# Nanobody variants against a DUF2442 protein

The target is a bacterial DUF2442 domain-containing protein.

Target sequence: MEKVIKVVPKEDFRLLITFNTGETKLFDARSYLEKGVFTKLKQPELFRQAYVAFDTVCWPGELDIAPETLYDASVPLSVCEDPPEYKSG

Starting nanobody, numbered sequentially along the chain: QLQLQESGPGLVKPSETLSLTCTVSGGSVSSSNDYWGWIRQPPGKGLEWIGHIRSSGTASYNPSLENRVTISVDTSKNQFSLKLSSVTAADTAVYYCARSHYQRHVVLTSMVRGQGTLVTVSS

This is the structural model for those sequences.
Amino acid sequence: MEKVIKVVPKEDFRLLITFNTGETKLFDARSYLEKGVFTKLKQPELFRQAYVAFDTVCWPGELDIAPETLYDASVPLSVCEDPPEYKSG
Amino acid sequence: QLQLQESGPGLVKPSETLSLTCTVSGGSVSSSNDYWGWIRQPPGKGLEWIGHIRSSGTASYNPSLENRVTISVDTSKNQFSLKLSSVTAADTAVYYCARSHYQRHVVLTSMVRGQGTLVTVSS
């Protein structure tokens, strides 16, 4: 089972995620921001408060994404550019 | 409707053990695919995961705390608990118990969280 052990919020609603497999992958959350409670994450201040809990990525407001979704939809960092960390403007 | 309520002392002396209990109603701590855990928020800081226990009985802890933390379940009382030993002022925070529910084919998941209880570490 895939488990998240570290998360770093990046620009443009991306997350750099380290899994228990040792893999580091880039997850693009933009496609999820139109769905239900995830629309709250369009606020960059909230998005950048991502933290690891319960083997996955969570946000304030009781939001999380299933860890298998994060793993399956992310791309390995070795095949993509590492974007800058997310900064509030 | 599932509800979680934290209980325990709001004041703990340095070097002593912080002990909190979460009482679960409208659901069962023995429910499969559930995570039962603790998170905290120090004043003016972000949320920090402390640890959790799963229906398998396996506990997992934040590596920064793992030598001081124990989470346990009392199925007869439908409760789970947190013990954090050797506390310092850095452990002052609002403590929340929470349930994260895994559900296959659901991308958006949400946790149920208690209202939180402030624990102050002070002489």
């Amino acid at each position: 089972m895939e488990k998240v052990i570290k998360v770093v919020p990046k620009e443009d609603f991306r997350l750099l995620i380290t899994f228990n497999t040792g893999e580091t992958k880039l997850f693009d959350a933009r496609s999820y921001l139109e769905k239900g409670v995830f629309t709250k994450l369009k606020q960059p201040e909230l998005f950048r408060q991502a933290y690891v809990a319960f083997d996955t990525v969570c946000w304030p407001g009781e939001l999380d994404i299933a860890p298998e979704t994060l793993y399956d939809a992310s791309v390995p960092l070795s095949v993509c550019e590492d974007p800058p960390e997310y900064k509030s403007g | 409707q599932l509800q979680l309520q934290e209980s325990g002392p709001g004041l703990v002396k340095p070097s002593e053990t912080l002990s909190l209990t979460c009482t679960v109603s409208g659901g069962s701590v023995s429910s499969s695919n559930d995570y039962w855990g603790w998170i905290r928020q120090p004043p003016g800081k972000g949320l920090e995961w402390i640890g959790h226990i799963r229906s398998s009985g396996t506990a997992s802890y934040n590596p920064s705390l793992e030598n001081r933390v124990t989470i346990s379940v009392d199925t007869s009382k439908n409760q789970f608990s947190l013990k954090l030993s050797s506390v310092t002022a850095a452990d002052t925070a609002v403590y929340y118990c929470a349930r994260s529910h895994y559900q296959r084919h659901v991308v958006l998941t949400s946790m149920v969280r208690g209202q939180g209880t402030l624990v102050t570490v002070s002489s």

All structures and binding effects here are model predictions, and experiments might show something different.

## The binder's loops around target F54

The first round pairs Y35L in the binder's CDR1 with A98V in CDR3, and the variant comes out behind the start in the prediction. Originally, both binder residues lie against target F54, and Y35 also hydrogen-bonds to target D55. Leucine cannot make that bond, and valine adds bulk beside the ring. Either could matter, but the model cannot place this variant reliably.

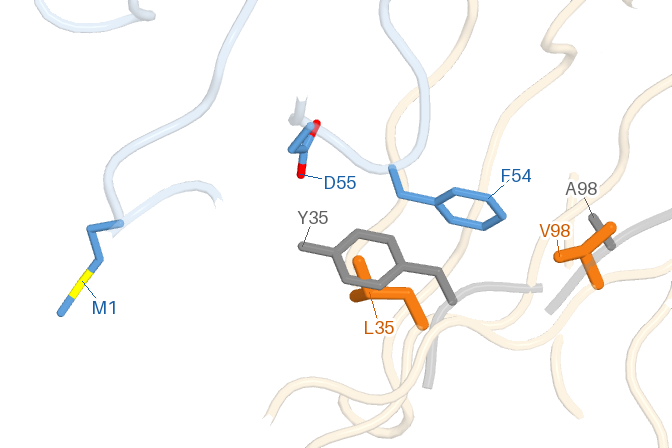
Y35L and A98V near target F54 and D55, with old side chains in gray, new ones in orange and target residues in blue. These views use one predicted model apiece and draw its polar contacts as dashes; a bond that most other predictions lack is treated as absent in the text.

Next, A98Y is made alone on the starting design and is predicted to bind much more weakly. Alanine meets target F54 with just a methyl group, so a tyrosine ring may simply have no room. The modelled complex is too uncertain to confirm a clash.

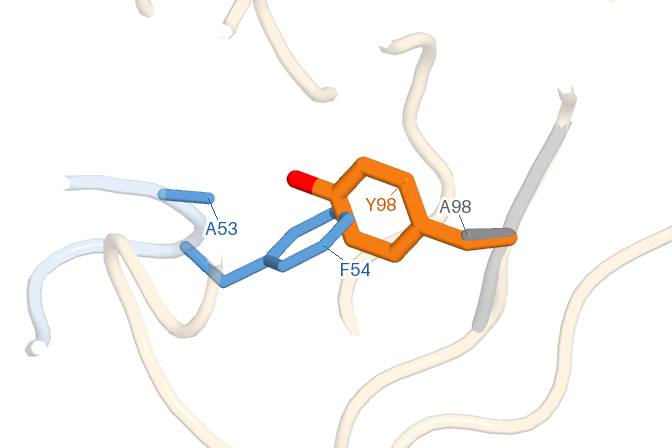
A98Y laid onto the earlier design's pose, beside target A53 and F54.

S100R, also in CDR3, is favored by the calculation. Serine contacts only target F54. Arginine keeps that contact, hydrogen-bonds to the F54 backbone, reaches target T56 and forms a salt bridge with target D64. Binder L108 also gains contact with target Y32 and I65. A long, positive side chain seems well suited to lying along an aromatic ring while reaching an acid beyond it. This variant becomes the best design so far.

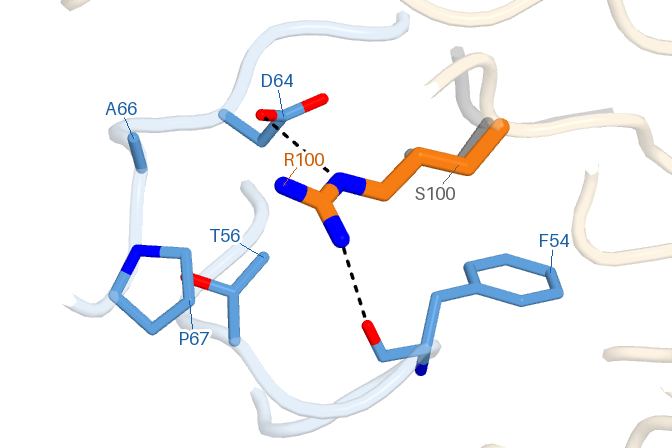
S100R with target F54, T56 and D64.

On that background, Y35D in CDR1 makes the nanobody less likely to bind, by the model. Aspartate still meets target F54 but gives up tyrosine's contact and hydrogen bond with target D55, and it brings a negative charge near that acid, which probably adds to the cost. Among other shifts, binder R100 loses its bond to the target backbone. Y35 stays.

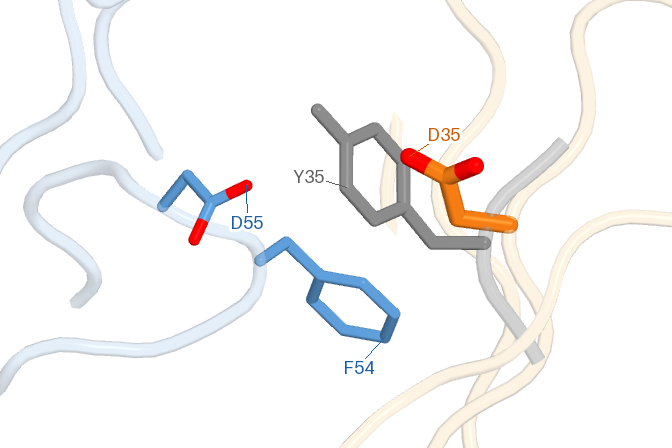
Y35D beside target F54 and D55.

## Target F54 and the neighboring strands

The CDR3 mutation M111F is predicted to bind more tightly than the best design so far. Like methionine, phenylalanine rests against target F54, C58 and E62 and shares a backbone hydrogen bond with E62. Binder R100 also gains packing against target D64. Since position 111 keeps the same partners, the likely advantage is fit: a flat, rigid ring may fill this site better than a flexible chain. F111 is carried forward with R100.

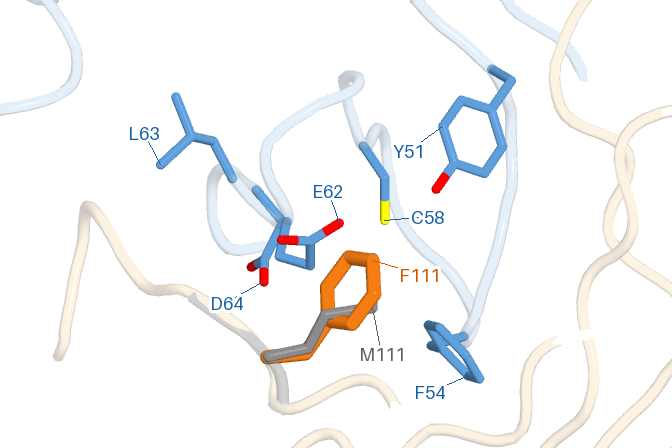
M111F among target F54, C58 and E62.

Combining G37Y in CDR1 with F111I puts the design far behind in the prediction. Binder G37 only grazes target F54, and tyrosine would need much more space there, while isoleucine removes the ring that lies against target F54, C58 and E62. No dependable structure emerges, and the round cannot separate the two effects.

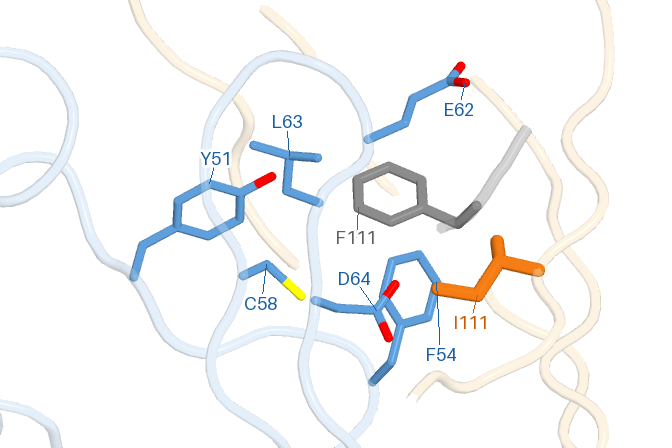
F111I with target F54, C58 and E62.

H52L, in CDR2, is strongly disfavored by the calculation. Both histidine and leucine contact target F54, but the surroundings shift. Binder Y35 loses its hold on target D55 and binder L47 leaves target P60, while binder W49 and S60 pick up target V52 and D55, respectively. The flat, polar histidine may support an arrangement that branched leucine cannot.

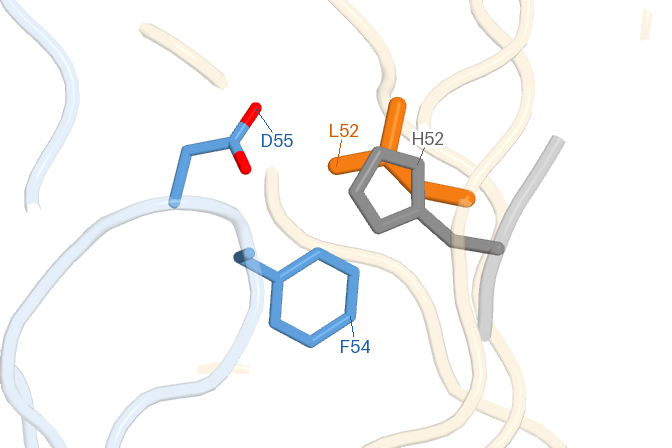
H52L next to target F54 and D55.

With F111R, predicted binding is weaker than for the best design so far. Arginine keeps the contact and backbone bond with target E62 and adds a salt bridge to target D64, but it leaves target F54 and C58. Binder R100 also stops nestling against D64. The added charge pair apparently does not make up for the missing ring.

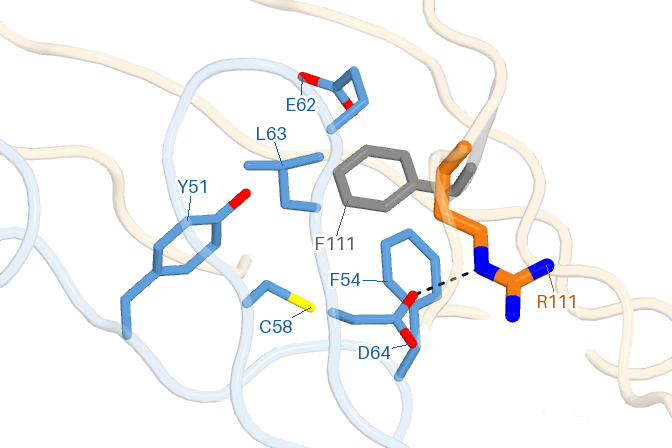
F111R near target F54, C58, E62 and D64.

## CDR3 along the target's strand and helices

The next round changes adjacent CDR3 residues, T109S and S110I, and comes out ahead in the prediction. Serine at 109 preserves threonine's hydrogen bonds to target D64, including the one between backbones. At 110, serine only skims the target, whereas isoleucine settles against target V37, E62 and L63. That added nonpolar contact is a plausible explanation, although neither mutation is tested alone. Both join R100 and F111 in the best design so far.

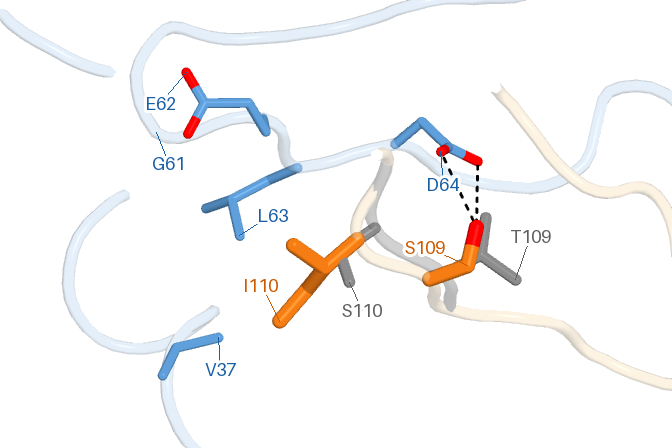
T109S and S110I with target V37, E62, L63 and D64.

V106L together with S109F, both in CDR3, is disfavored by the calculation. Position 106 only brushes target A66 with either side chain. Phenylalanine at 109 keeps the backbone bond to target D64 and lies against D64 and A66, but it has no hydroxyl for the side-chain bond. Elsewhere, binder Y35 loses target D55 and binder R100 loses target T56. The lost polar contacts may outweigh the added surface, though the cost cannot be assigned to one mutation.

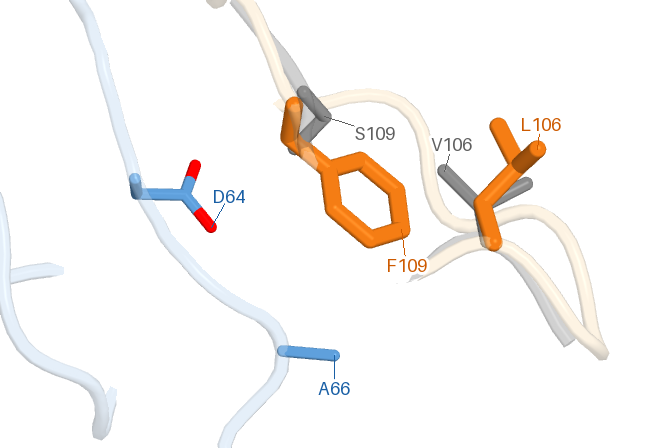
S109F and V106L beside target D64 and A66.

L108N leaves the nanobody much less likely to bind, by the model. This CDR3 leucine sits among target Y32, K35, F38 and I65, a largely hydrophobic patch, and asparagine retains only F38. The backbone pairing of binder S109 with target D64 is also lost, as is the contact of binder I110 with target V37. Asparagine is close to leucine in size, so its polarity is the likelier problem.

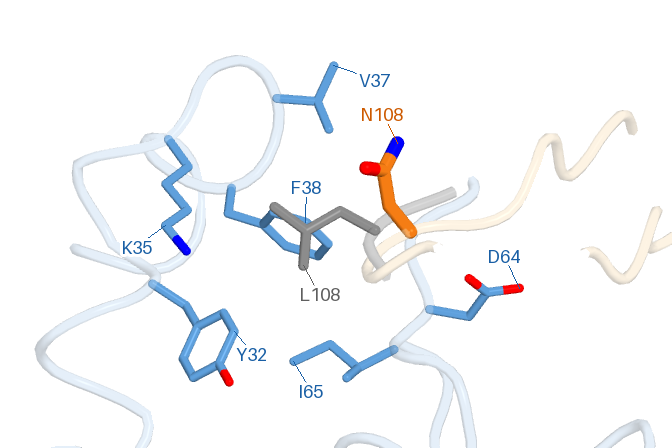
L108N among target Y32, K35, F38 and I65.

A large drop in predicted binding follows the CDR3 pair Y102R and L108F. Arginine replaces tyrosine's hydrogen bond to target E68 with a salt bridge and also reaches target M1. Phenylalanine keeps target Y32, F38 and I65 but loses K35. These contacts look reasonable and do not explain the size of the drop.

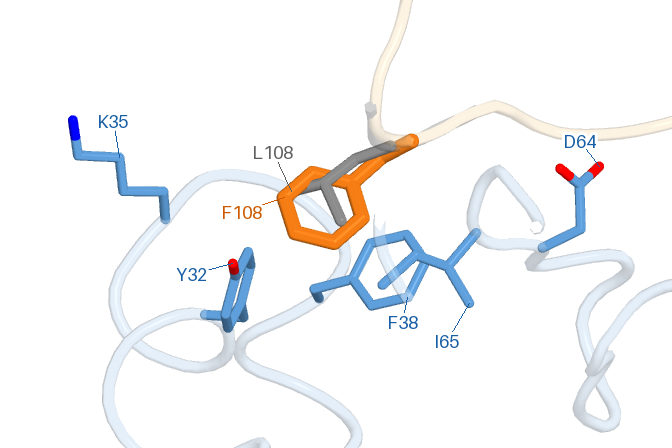
L108F with target Y32, K35, F38 and I65.

F111Y adds just a hydroxyl to the binder, and the variant falls far behind in the prediction. The ring keeps its contacts with target F54, C58 and E62, and a hydrogen bond to target Y51 appears. Binder Y35, however, loses its contact and bond with target D55. Accommodating the hydroxyl may shift the binder, or burying it may cost more than the new bond returns.

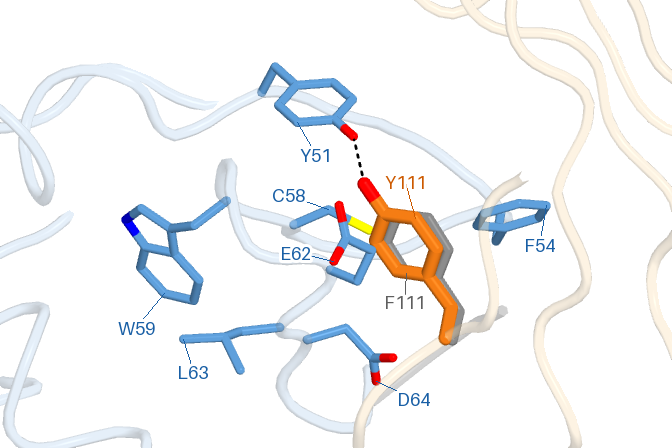
F111Y near target Y51, F54, C58 and E62.

The calculation strongly disfavors L108D. Where leucine spans target Y32, K35, F38 and I65, aspartate makes only glancing contact with F38. The backbone pairings on either side, binder V107 with target A66 and binder S109 with target D64, both disappear. A charge is costly to bury on a hydrophobic patch, and the result suggests that leucine also holds this stretch of CDR3 in register.

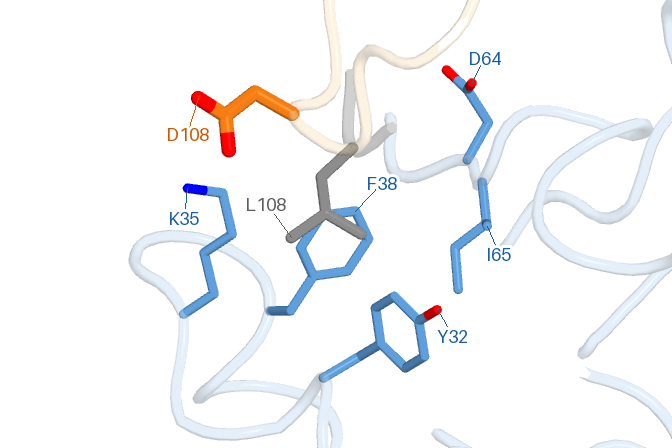
L108D beside target Y32, K35, F38 and I65.

## CDR1 and CDR3 across the target's face

G37S, alone in CDR1, is predicted to bind far more weakly than the best design so far. Glycine sits just within reach of target F54, and the serine variant yields no trustworthy placement. Since even this small side chain is poorly tolerated, the position may lack space or need a backbone shape that glycine adopts most easily. Either would also fit the earlier round containing G37Y.

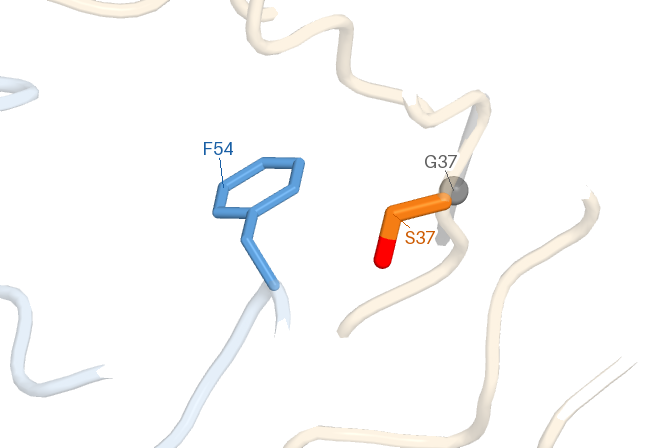
G37S next to target F54.

R100K with F111R comes out behind in the prediction. Lysine keeps the contact with target F54 and the salt bridge to target D64, but lacks arginine's packing against T56 and D64. Binder R111 this time retains target F54 and C58, forms salt bridges with target E62 and D64, and bonds to the backbone of target L63. F111R is thus disfavored with or without those nonpolar contacts, perhaps because its charge is costly to bury, though lysine may contribute here.

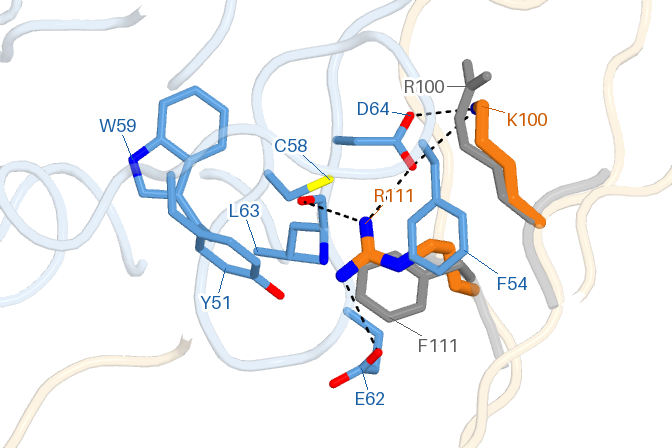
F111R and R100K with target F54, C58, E62 and D64.

By the model, Y35H in CDR1 makes binding less likely. Histidine still offers a ring to target F54, but the contact and hydrogen bond with target D55 are gone, and binder R100 slips away from target T56. Together with Y35D, this suggests that touching F54 is not enough and that tyrosine's reach to D55 matters.

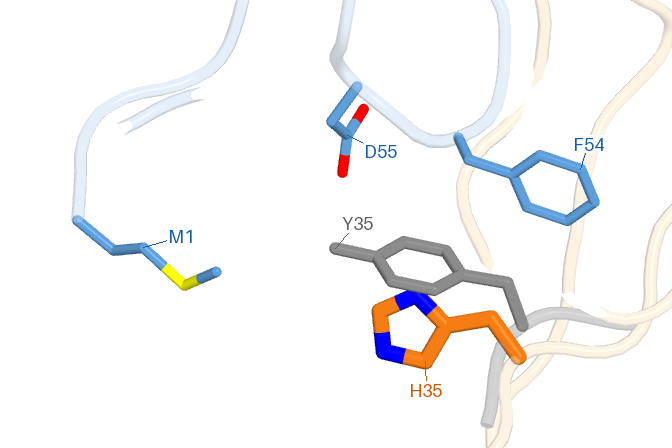
Y35H beside target F54 and D55.

Pairing L108F with F111H in CDR3 gives much weaker predicted binding. Phenylalanine at 108 again loses target K35, while histidine keeps all the partners of F111. The contacts say little about so large a loss. Histidine's polarity may suit the site poorly, and both variants containing L108F fare badly, but neither mutation is tested alone.

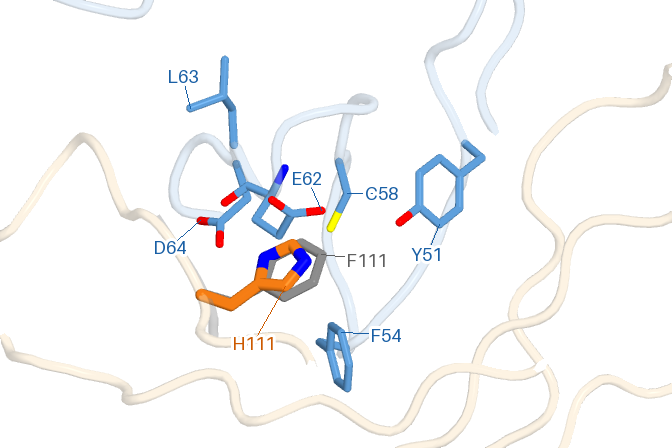
F111H among target F54, C58 and E62.

## The whole interface

The best design overall carries S100R, T109S, S110I and M111F, and it is predicted to bind much more tightly than the start, with a confidently modelled interface.

Final sequence: QLQLQESGPGLVKPSETLSLTCTVSGGSVSSSNDYWGWIRQPPGKGLEWIGHIRSSGTASYNPSLENRVTISVDTSKNQFSLKLSSVTAADTAVYYCARRHYQRHVVLSIFVRGQGTLVTVSS

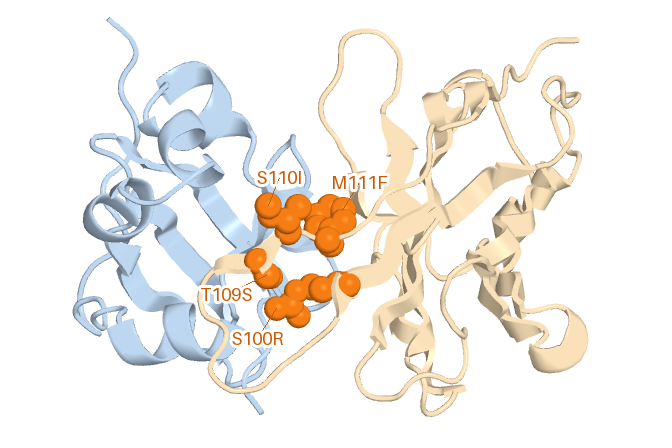
The final complex, with the target in pale blue, the binder in pale orange and the side chains that differ from the start as orange spheres.

The predictions favor a binder that surrounds target F54 closely. On the binder, that means tyrosine at 35 to reach target D55, histidine at 52, a nonpolar phenylalanine ring at 111, and arginine at 100 to span from F54 to target D64. Glycine at 37 and alanine at 98 are best left small.

Along CDR3, they favor backbone hydrogen bonds from binder V107, S109 and F111 to target A66, D64 and E62, with binder L108 seated in the hydrophobic patch around target Y32, F38 and I65. A small hydroxyl side chain at 109 and a nonpolar isoleucine at 110 are favored as a pair. Binder Y102 bonds to target E68, and the framework residues L47, W49 and R113 add contacts that no round tests directly.

The calculations argue against polar or charged residues at binder position 108, a charge or hydroxyl at 111, shorter side chains at 35, leucine at 52, and added bulk at 37 or 98. A new salt bridge or hydrogen bond is no guarantee of a predicted gain on this target: it appears to help when the existing packing and polar contacts survive alongside it.